# Substitutions in a minibinder against a bacterial DUF4258 protein

The starting design is a helical minibinder of 85 residues, set against a bacterial DUF4258 domain-containing protein.

Target sequence: MKITFSRHAKRRGKLYKISEEAVKNILERKNLSQGNHEIIEDIEGFKYPLKIVISVEKDIITVITNYPLKKGRKK

Starting binder: SSEVRERIEDFVEQFLLILRTAGLPGAVSARELMDAYRRGGARGAIRVGRRVIRRYRNSLNRVLRNAAQEAVDELEEIAEEAANQ

Structure prediction before any mutation:
Amino acid sequence: MKITFSRHAKRRGKLYKISEEAVKNILERKNLSQGNHEIIEDIEGFKYPLKIVISVEKDIITVITNYPLKKGRKK
Amino acid sequence: SSEVRERIEDFVEQFLLILRTAGLPGAVSARELMDAYRRGGARGAIRVGRRVIRRYRNSLNRVLRNAAQEAVDELEEIAEEAANQ
Repeated sequence: MKITFSRHAKRRGKLYKISEEAVKNILERKNLSQGNHEIIEDIEGFKYPLKIVISVEKDIITVITNYPLKKGRKK
Repeated sequence: SSEVRERIEDFVEQFLLILRTAGLPGAVSARELMDAYRRGGARGAIRVGRRVIRRYRNSLNRVLRNAAQEAVDELEEIAEEAANQ
């Protein structure tokens, strides 16, 4: 599986200090079917769980967006 | 450009990506969203975005519908901040 990040996801990663490698490690641990998924994962040392929105087509995973789920933010 | 305009451009890019991912690349154009912004500010763009989500809700799966709504919600926060000045 090949993992790519949208421009928006890269900007959010910078904004929230979310490592692309941390996201890749989470996705590589998952058995991901074709289609679109929301993944909510606690990251060690991070104050909030992370939401990762992806699209899986064939052997490519595209990270559409990612962001921390701070208090007051919808899951 | 101003911070608000940059956030609108990011919204337009993200919203269109979500629609393209859903197989709906013609549901709205970048020009349509930017025209709505120029005429009514962030709230103009929000109104168009909500209309598109409502119109195509049976063609958007839950994940992509939620992502589109999150993009609109982020823009709504910007509009509310501007209104409170």

The binder presents helices 1 and 4 to the target. Its acidic Asp10, Glu13, Glu70 and Glu74 pair with a basic target helix bearing Arg7, Arg11 and Arg12. Its Ile18, Val63 and Leu64 rest on the target's strands, the first against Ile64 and the others around Asn36.

Every statement about binding comes from a prediction, so structures and outcomes alike are computed rather than measured. Each trial modifies the reference, meaning the best design so far, and only improvements are carried forward.

## Trial 1: Q14K/L17A

In binder helix 1, Gln14 lies against target His8, and Leu17 grazes target Ser6. Where Q14K/L17A is made, predicted affinity slips.

The binder shifts, with Lys14 against target His8, Thr65 and Tyr67, and Ala17 against His8. The lysine also sits near target Arg12. Charge repulsion and the loss of leucine's bulk are both plausible costs, which this pair cannot separate.

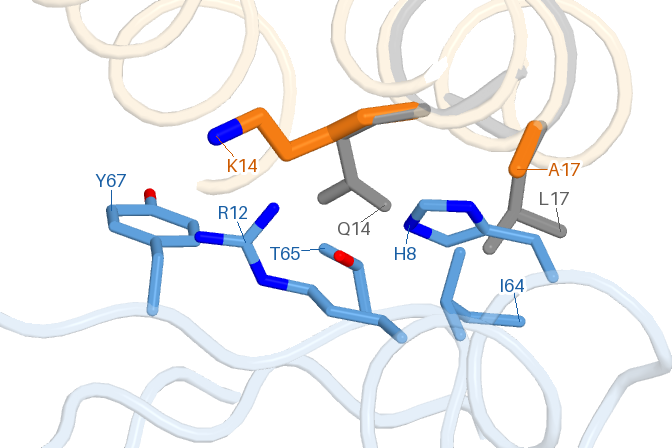
Q14K/L17A near target His8, Arg12, Thr65 and Tyr67, with the old binder laid onto the new pose, old side chains gray, new ones orange and target residues blue. Dashes in these pictures mark polar contacts in a single prediction; the description keeps to bonds found in a majority of the models.

## Trial 2: L17D

Binder Leu17, in light contact with target Ser6, now changes alone. Following L17D, the binder is expected to hold the target less tightly.

Asp17 only brushes target Ser6, His8 and Ile64. The pose moves, and binder Glu70 loses its salt bridge to target Arg12. A short, charged side chain probably suits this partly nonpolar surface poorly.

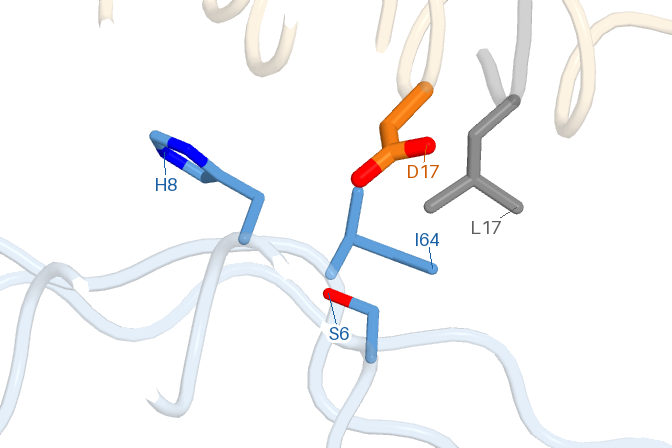
L17D beside target Ser6, His8 and Ile64.

## Trial 3: Q14E/A67Y

Binder Gln14 rests on target His8, while Ala67 in helix 4 just reaches target Val53. Variant Q14E/A67Y is modelled as a compromised binder.

Glu14 hydrogen-bonds to target His8 and pairs with Arg12, and the new tyrosine meets target Ile64 and Thr65. However, binder Asn66 and Glu70 lose their respective links to target Glu38 and Arg73. These losses may outweigh the gains, though neither substitution can be blamed alone.

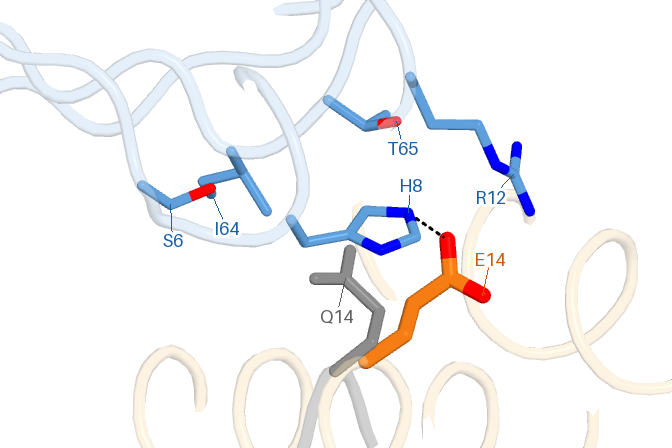
Q14E with target Ser6, His8, Arg12, Ile64 and Thr65.

## Trial 4: N66E

Binder Asn66 forms a hydrogen bond with target Glu38. The computed verdict on N66E is detrimental.

Glu66 gains a salt bridge to target Lys51 but brings its negative charge close to Glu38, and binder Asn61 and Val63 lose contacts with target Asn36. Replacing a hydrogen-bond donor with a repelling acid likely costs more than the new bridge returns.

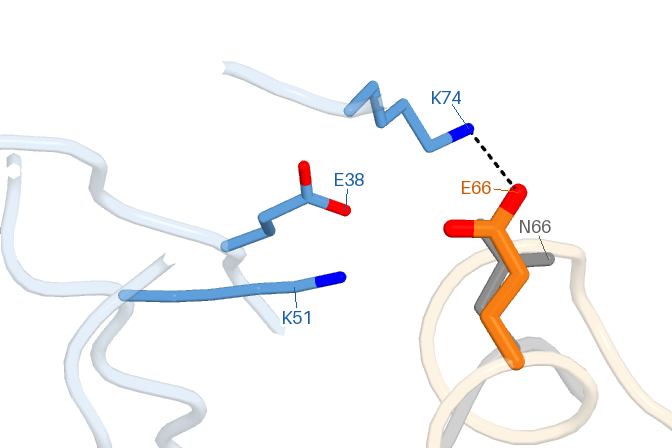
N66E with target Glu38, Lys51 and Lys74.

## Trial 5: L64A/A67M

Binder Leu64 leans on target Asn36, and Ala67 makes only marginal contact with target Val53. Computed against the reference, L64A/A67M is positive for binding, and both substitutions are kept.

Ala64 largely lets go of Asn36, while Met67 spreads across target Asn36, Glu38 and Val53. The pose shifts, bringing binder Glu6 and Asp10 against target Arg7 in place of Glu13. Flexible methionine plausibly fills space over the strands, although the smaller residue at 64 may matter too.

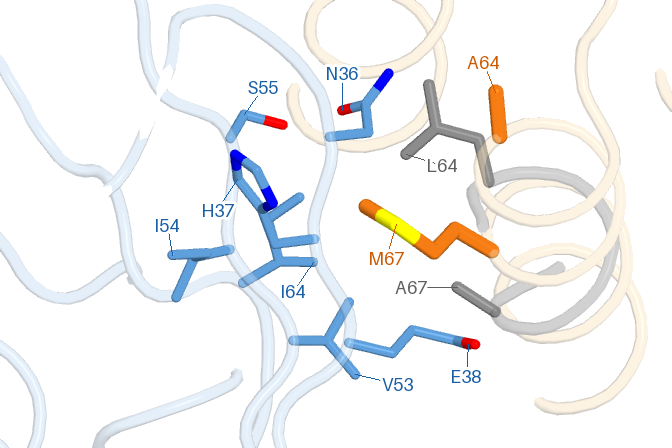
L64A/A67M among target strand residues including Asn36, Glu38 and Val53.

## Trial 6: D10I

In the new reference, binder Asp10 forms salt bridges with target Arg7 and Arg11. With D10I, predicted affinity falls steeply.

Ile10 touches target Arg7 and His8 but cannot pair with a charge. Binder Glu6 also loses its hold on Arg7, although Glu13 regains a bridge there. Nonpolar contact appears to be a poor replacement for an acid between these arginines.

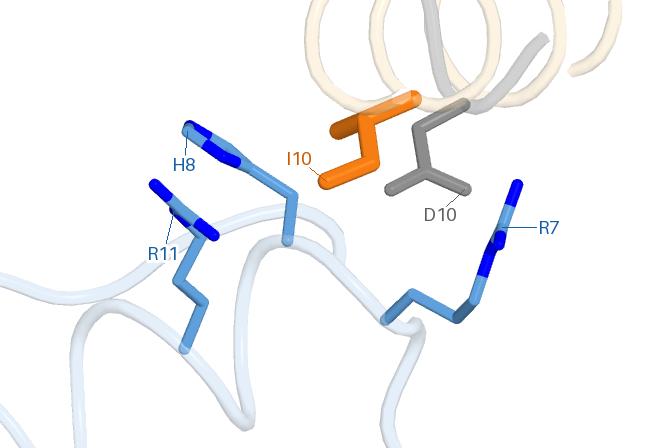
D10I beside target Arg7, His8 and Arg11.

## Trial 7: R7K

The binder's own Arg7 sits near the similarly charged target Arg11. Following R7K, the binder is predicted to bind about as tightly as the reference, so arginine stays.

Lys7 scarcely meets Arg11, and binder Glu6 loses a backbone hydrogen bond with target Arg7. Keeping the positive charge probably leaves the overall balance little changed.

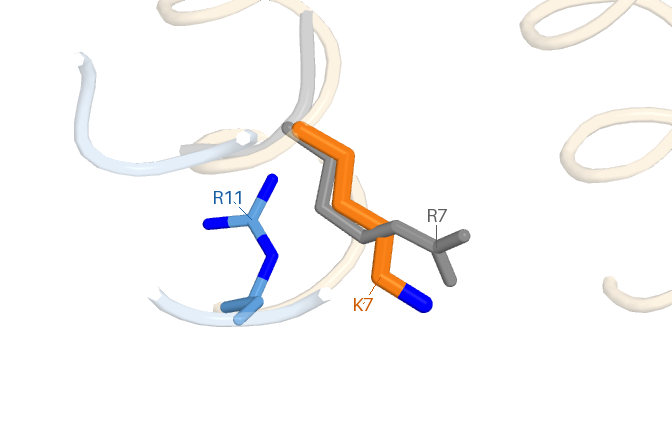
Binder substitution R7K next to target Arg11.

## Trial 8: Q14L

Binder Gln14 now contacts target His8 and Ile64. Variant Q14L behaves in the prediction as an improved binder and becomes the reference.

Leu14 settles against target Ser6 and Ile64, and binder Glu74 gains contact with target His8. Some contacts disappear, including a hydrogen bond from binder Thr21 to target Glu57. The likely advantage is that leucine covers nonpolar Ile64 without the cost of stripping water from an amide.

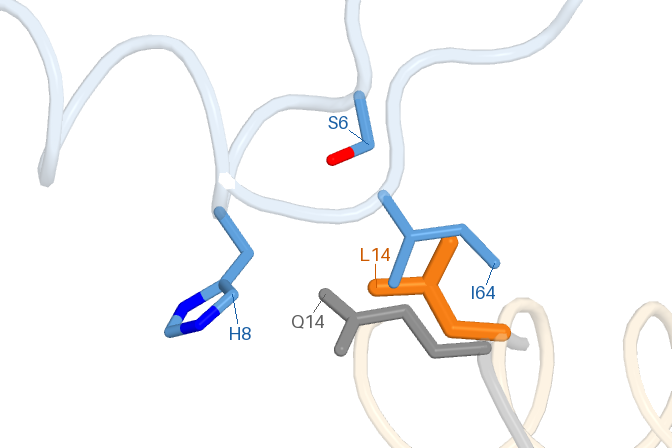
Q14L with target Ser6, His8 and Ile64.

## Trial 9: E74Q

Binder Glu74 lies against target His8 and forms a salt bridge with Arg12. The prediction judges E74Q strongly detrimental.

Gln74 still hydrogen-bonds to Arg12, but the charge pairing and the His8 packing are gone. Because glutamine is nearly the same size as glutamate, the comparison suggests that the charge itself matters.

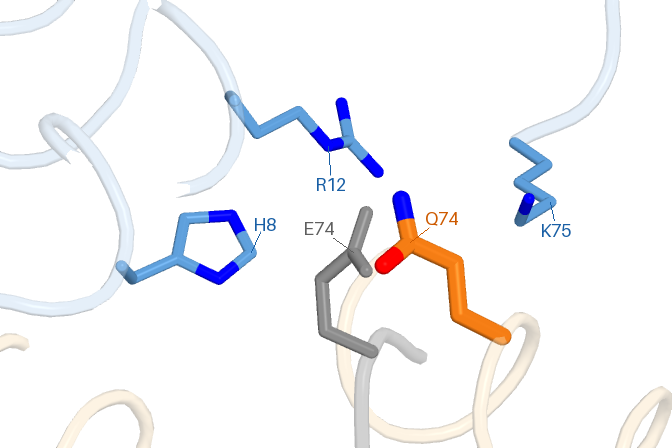
E74Q with target His8, Arg12 and Lys75.

## Trial 10: I18F/T21H

Binder Ile18 touches target Ile64 and makes a backbone hydrogen bond with Asn36, while binder Thr21 nestles against target Gly35, Asn36 and Ser55. Relative to the reference, the computed effect of I18F/T21H is sharply negative.

The variant cannot be placed reliably on the target, so its contacts offer no explanation. One or both rings may be too bulky for this close approach to the strands.

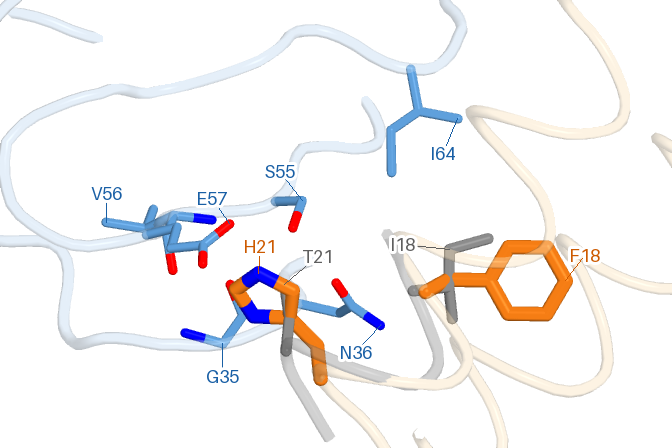
I18F/T21H with target residues including Gly35, Asn36, Ser55 and Ile64.

## Trial 11: E6D/A22Q

Binder Glu6 lies along target Arg7 in a salt bridge, and binder Ala22 skims target Asn36. Where E6D/A22Q is made, modelled affinity drops a long way.

Asp6 hardly reaches target Arg7 or Arg11, and binder Asp10 also loses Arg7. Gln22 still only skims Asn36. The shorter acid may lack the necessary reach, though an effect of Gln22 cannot be excluded.

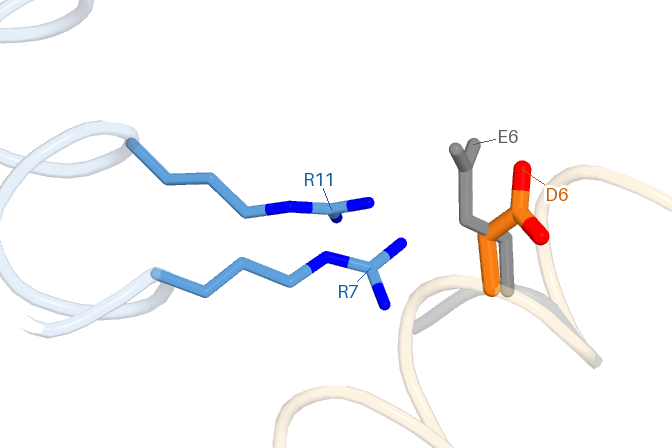
E6D near target Arg7 and Arg11, with the old binder laid onto the new pose.

## Trial 12: A71M

Ala71, in binder helix 4, has no consistent contact with the target. Following A71M, tighter binding is predicted, and the substitution joins the reference.

Met71 lightly touches target His8 and Ile64, and binder Leu17 regains its packing against Ile64. The direct contacts are too slight to explain much, but methionine may help complete the nonpolar cluster there.

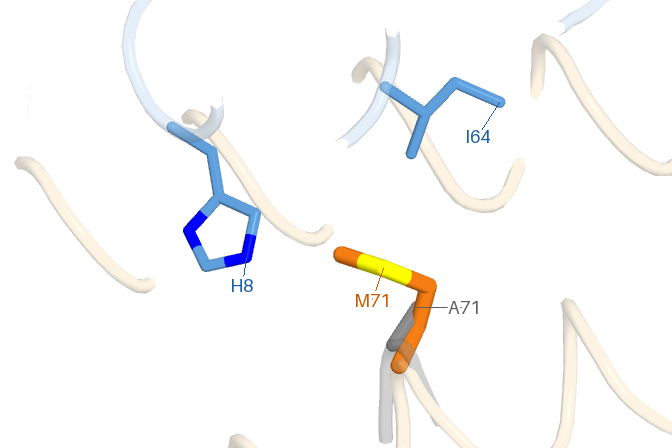
A71M with target His8 and Ile64.

## Trial 13: L17S/V63H

Binder Leu17 now covers target Ser55, Thr62 and Ile64, and binder Val63 covers target Asn36, His37 and Glu38. Variant L17S/V63H is modelled as a severely compromised binder.

Ser17 retains only a faint contact with Ser55, while His63 trades valine's packing for a hydrogen bond to Glu38. Lost packing in both helices is the probable cause, with each substitution's share unknown.

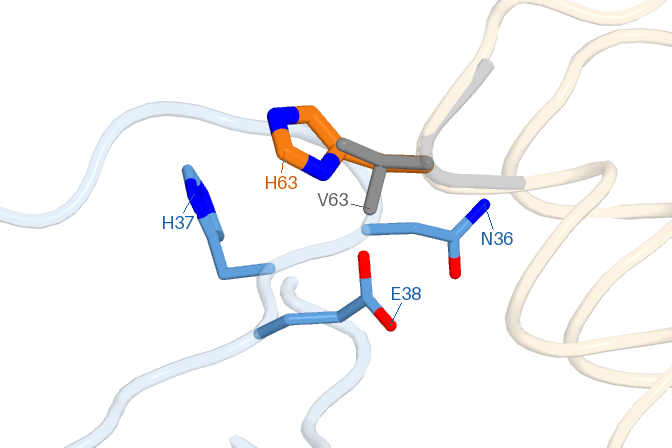
V63H beside target Asn36, His37 and Glu38.

## Trial 14: V63M

Binder Val63, lying across target Asn36, His37 and Glu38, now changes alone. The computed verdict on V63M is unfavorable.

Met63 keeps His37 and Glu38 but loses Asn36. Nonpolar character alone seems insufficient here, and valine's compact, branched shape probably fits the strand better.

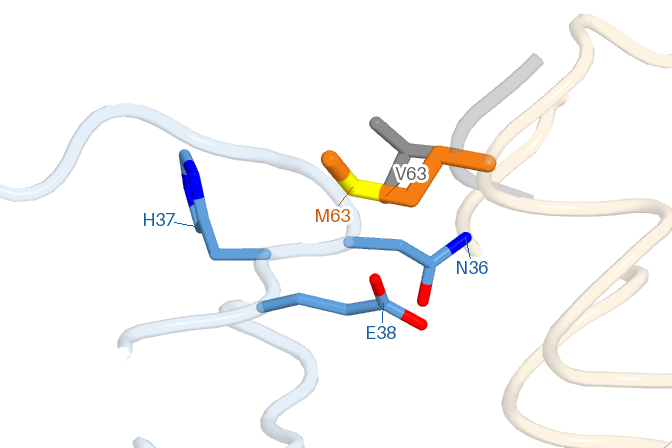
V63M beside target Asn36, His37 and Glu38.

## Trial 15: E9L/L14Y

Binder Glu9 grazes target Arg7, and binder Leu14 sits among target Ser6, His8 and Ile64. Computed against the reference, E9L/L14Y is strongly negative for binding.

Leu9 meets target Arg7, and Tyr14 meets target His8, Ile64 and Thr65. The binder shifts, its Glu6 and Asp10 stop packing against Arg7, and Asp10 loses that salt bridge. The larger ring may displace helix 1, but Leu9 could also contribute.

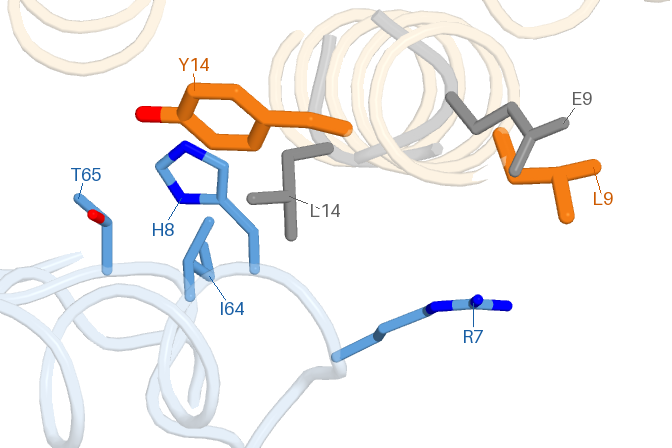
E9L/L14Y near target Arg7, His8, Ile64 and Thr65, with the old binder laid onto the new pose.

## Trial 16: R20L

Binder Arg20 forms a salt bridge with target Glu57. With R20L, predicted affinity falls sharply.

No dependable pose emerges, so new contacts cannot be read. Leucine cannot supply the charge pair, which may help anchor this end of helix 1.

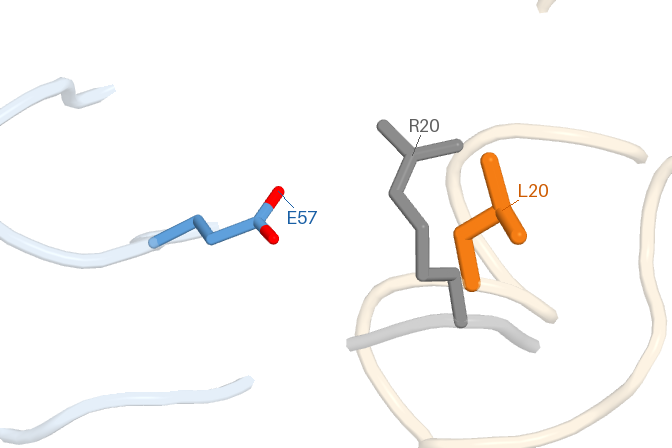
R20L with target Glu57.

## Trial 17: L17M

Binder Leu17 rests on target Ser55, Thr62 and Ile64. Following L17M, the binder is expected to bind about as tightly as the reference, and leucine stays.

Met17 keeps Ser55 and Thr62 but no longer packs against Ile64. A nonpolar side chain of similar size apparently serves, consistent with the poorer predictions for variants carrying alanine, aspartate or serine here.

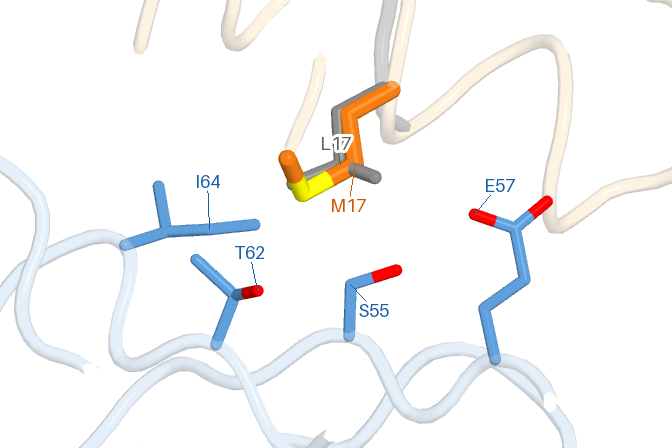
L17M with target Ser55, Glu57, Thr62 and Ile64.

## The final design: Q14L/L64A/A67M/A71M

The best design is the reference established in trial 12. Its interface is confidently modelled, and its predicted binding is far better than that of the starting design.

Final binder: SSEVRERIEDFVELFLLILRTAGLPGAVSARELMDAYRRGGARGAIRVGRRVIRRYRNSLNRVARNMAQEMVDELEEIAEEAANQ

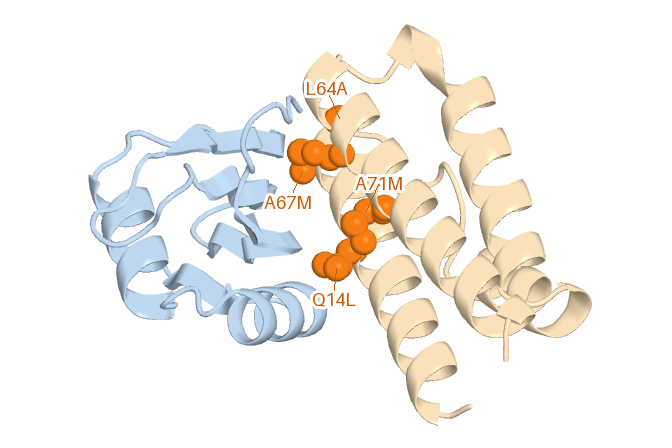
The final complex, with the target pale blue, the binder pale orange and the side chains of Q14L/L64A/A67M/A71M as orange spheres.

## What this target wants from a binder

The predictions favor acids facing the target's basic helix: binder Glu6 at target Arg7, Asp10 at Arg7 and Arg11, and Glu74 at Arg12. They also favor binder Arg20 opposite target Glu57. Single substitutions support the charges at 10, 20 and 74, whereas the case for glutamate's length at 6 rests on a paired change.

Between these charges, the predictions favor nonpolar side chains of moderate size. Binder Leu14, Ile18, Met71 and leucine or methionine at 17 cover the region around target Ile64. Compact Val63 and Thr21 lie near target Asn36, and Met67, favored together with Ala64, reaches target Val53.

They disfavor removing the key charges, placing an acid at binder position 66 beside target Glu38, putting a small or polar residue at 17, or enlarging Val63. Variants with rings at binder positions 14, 18, 21, 63 or 67 also have weaker predicted binding, although each carries a second substitution, so that warning is less certain.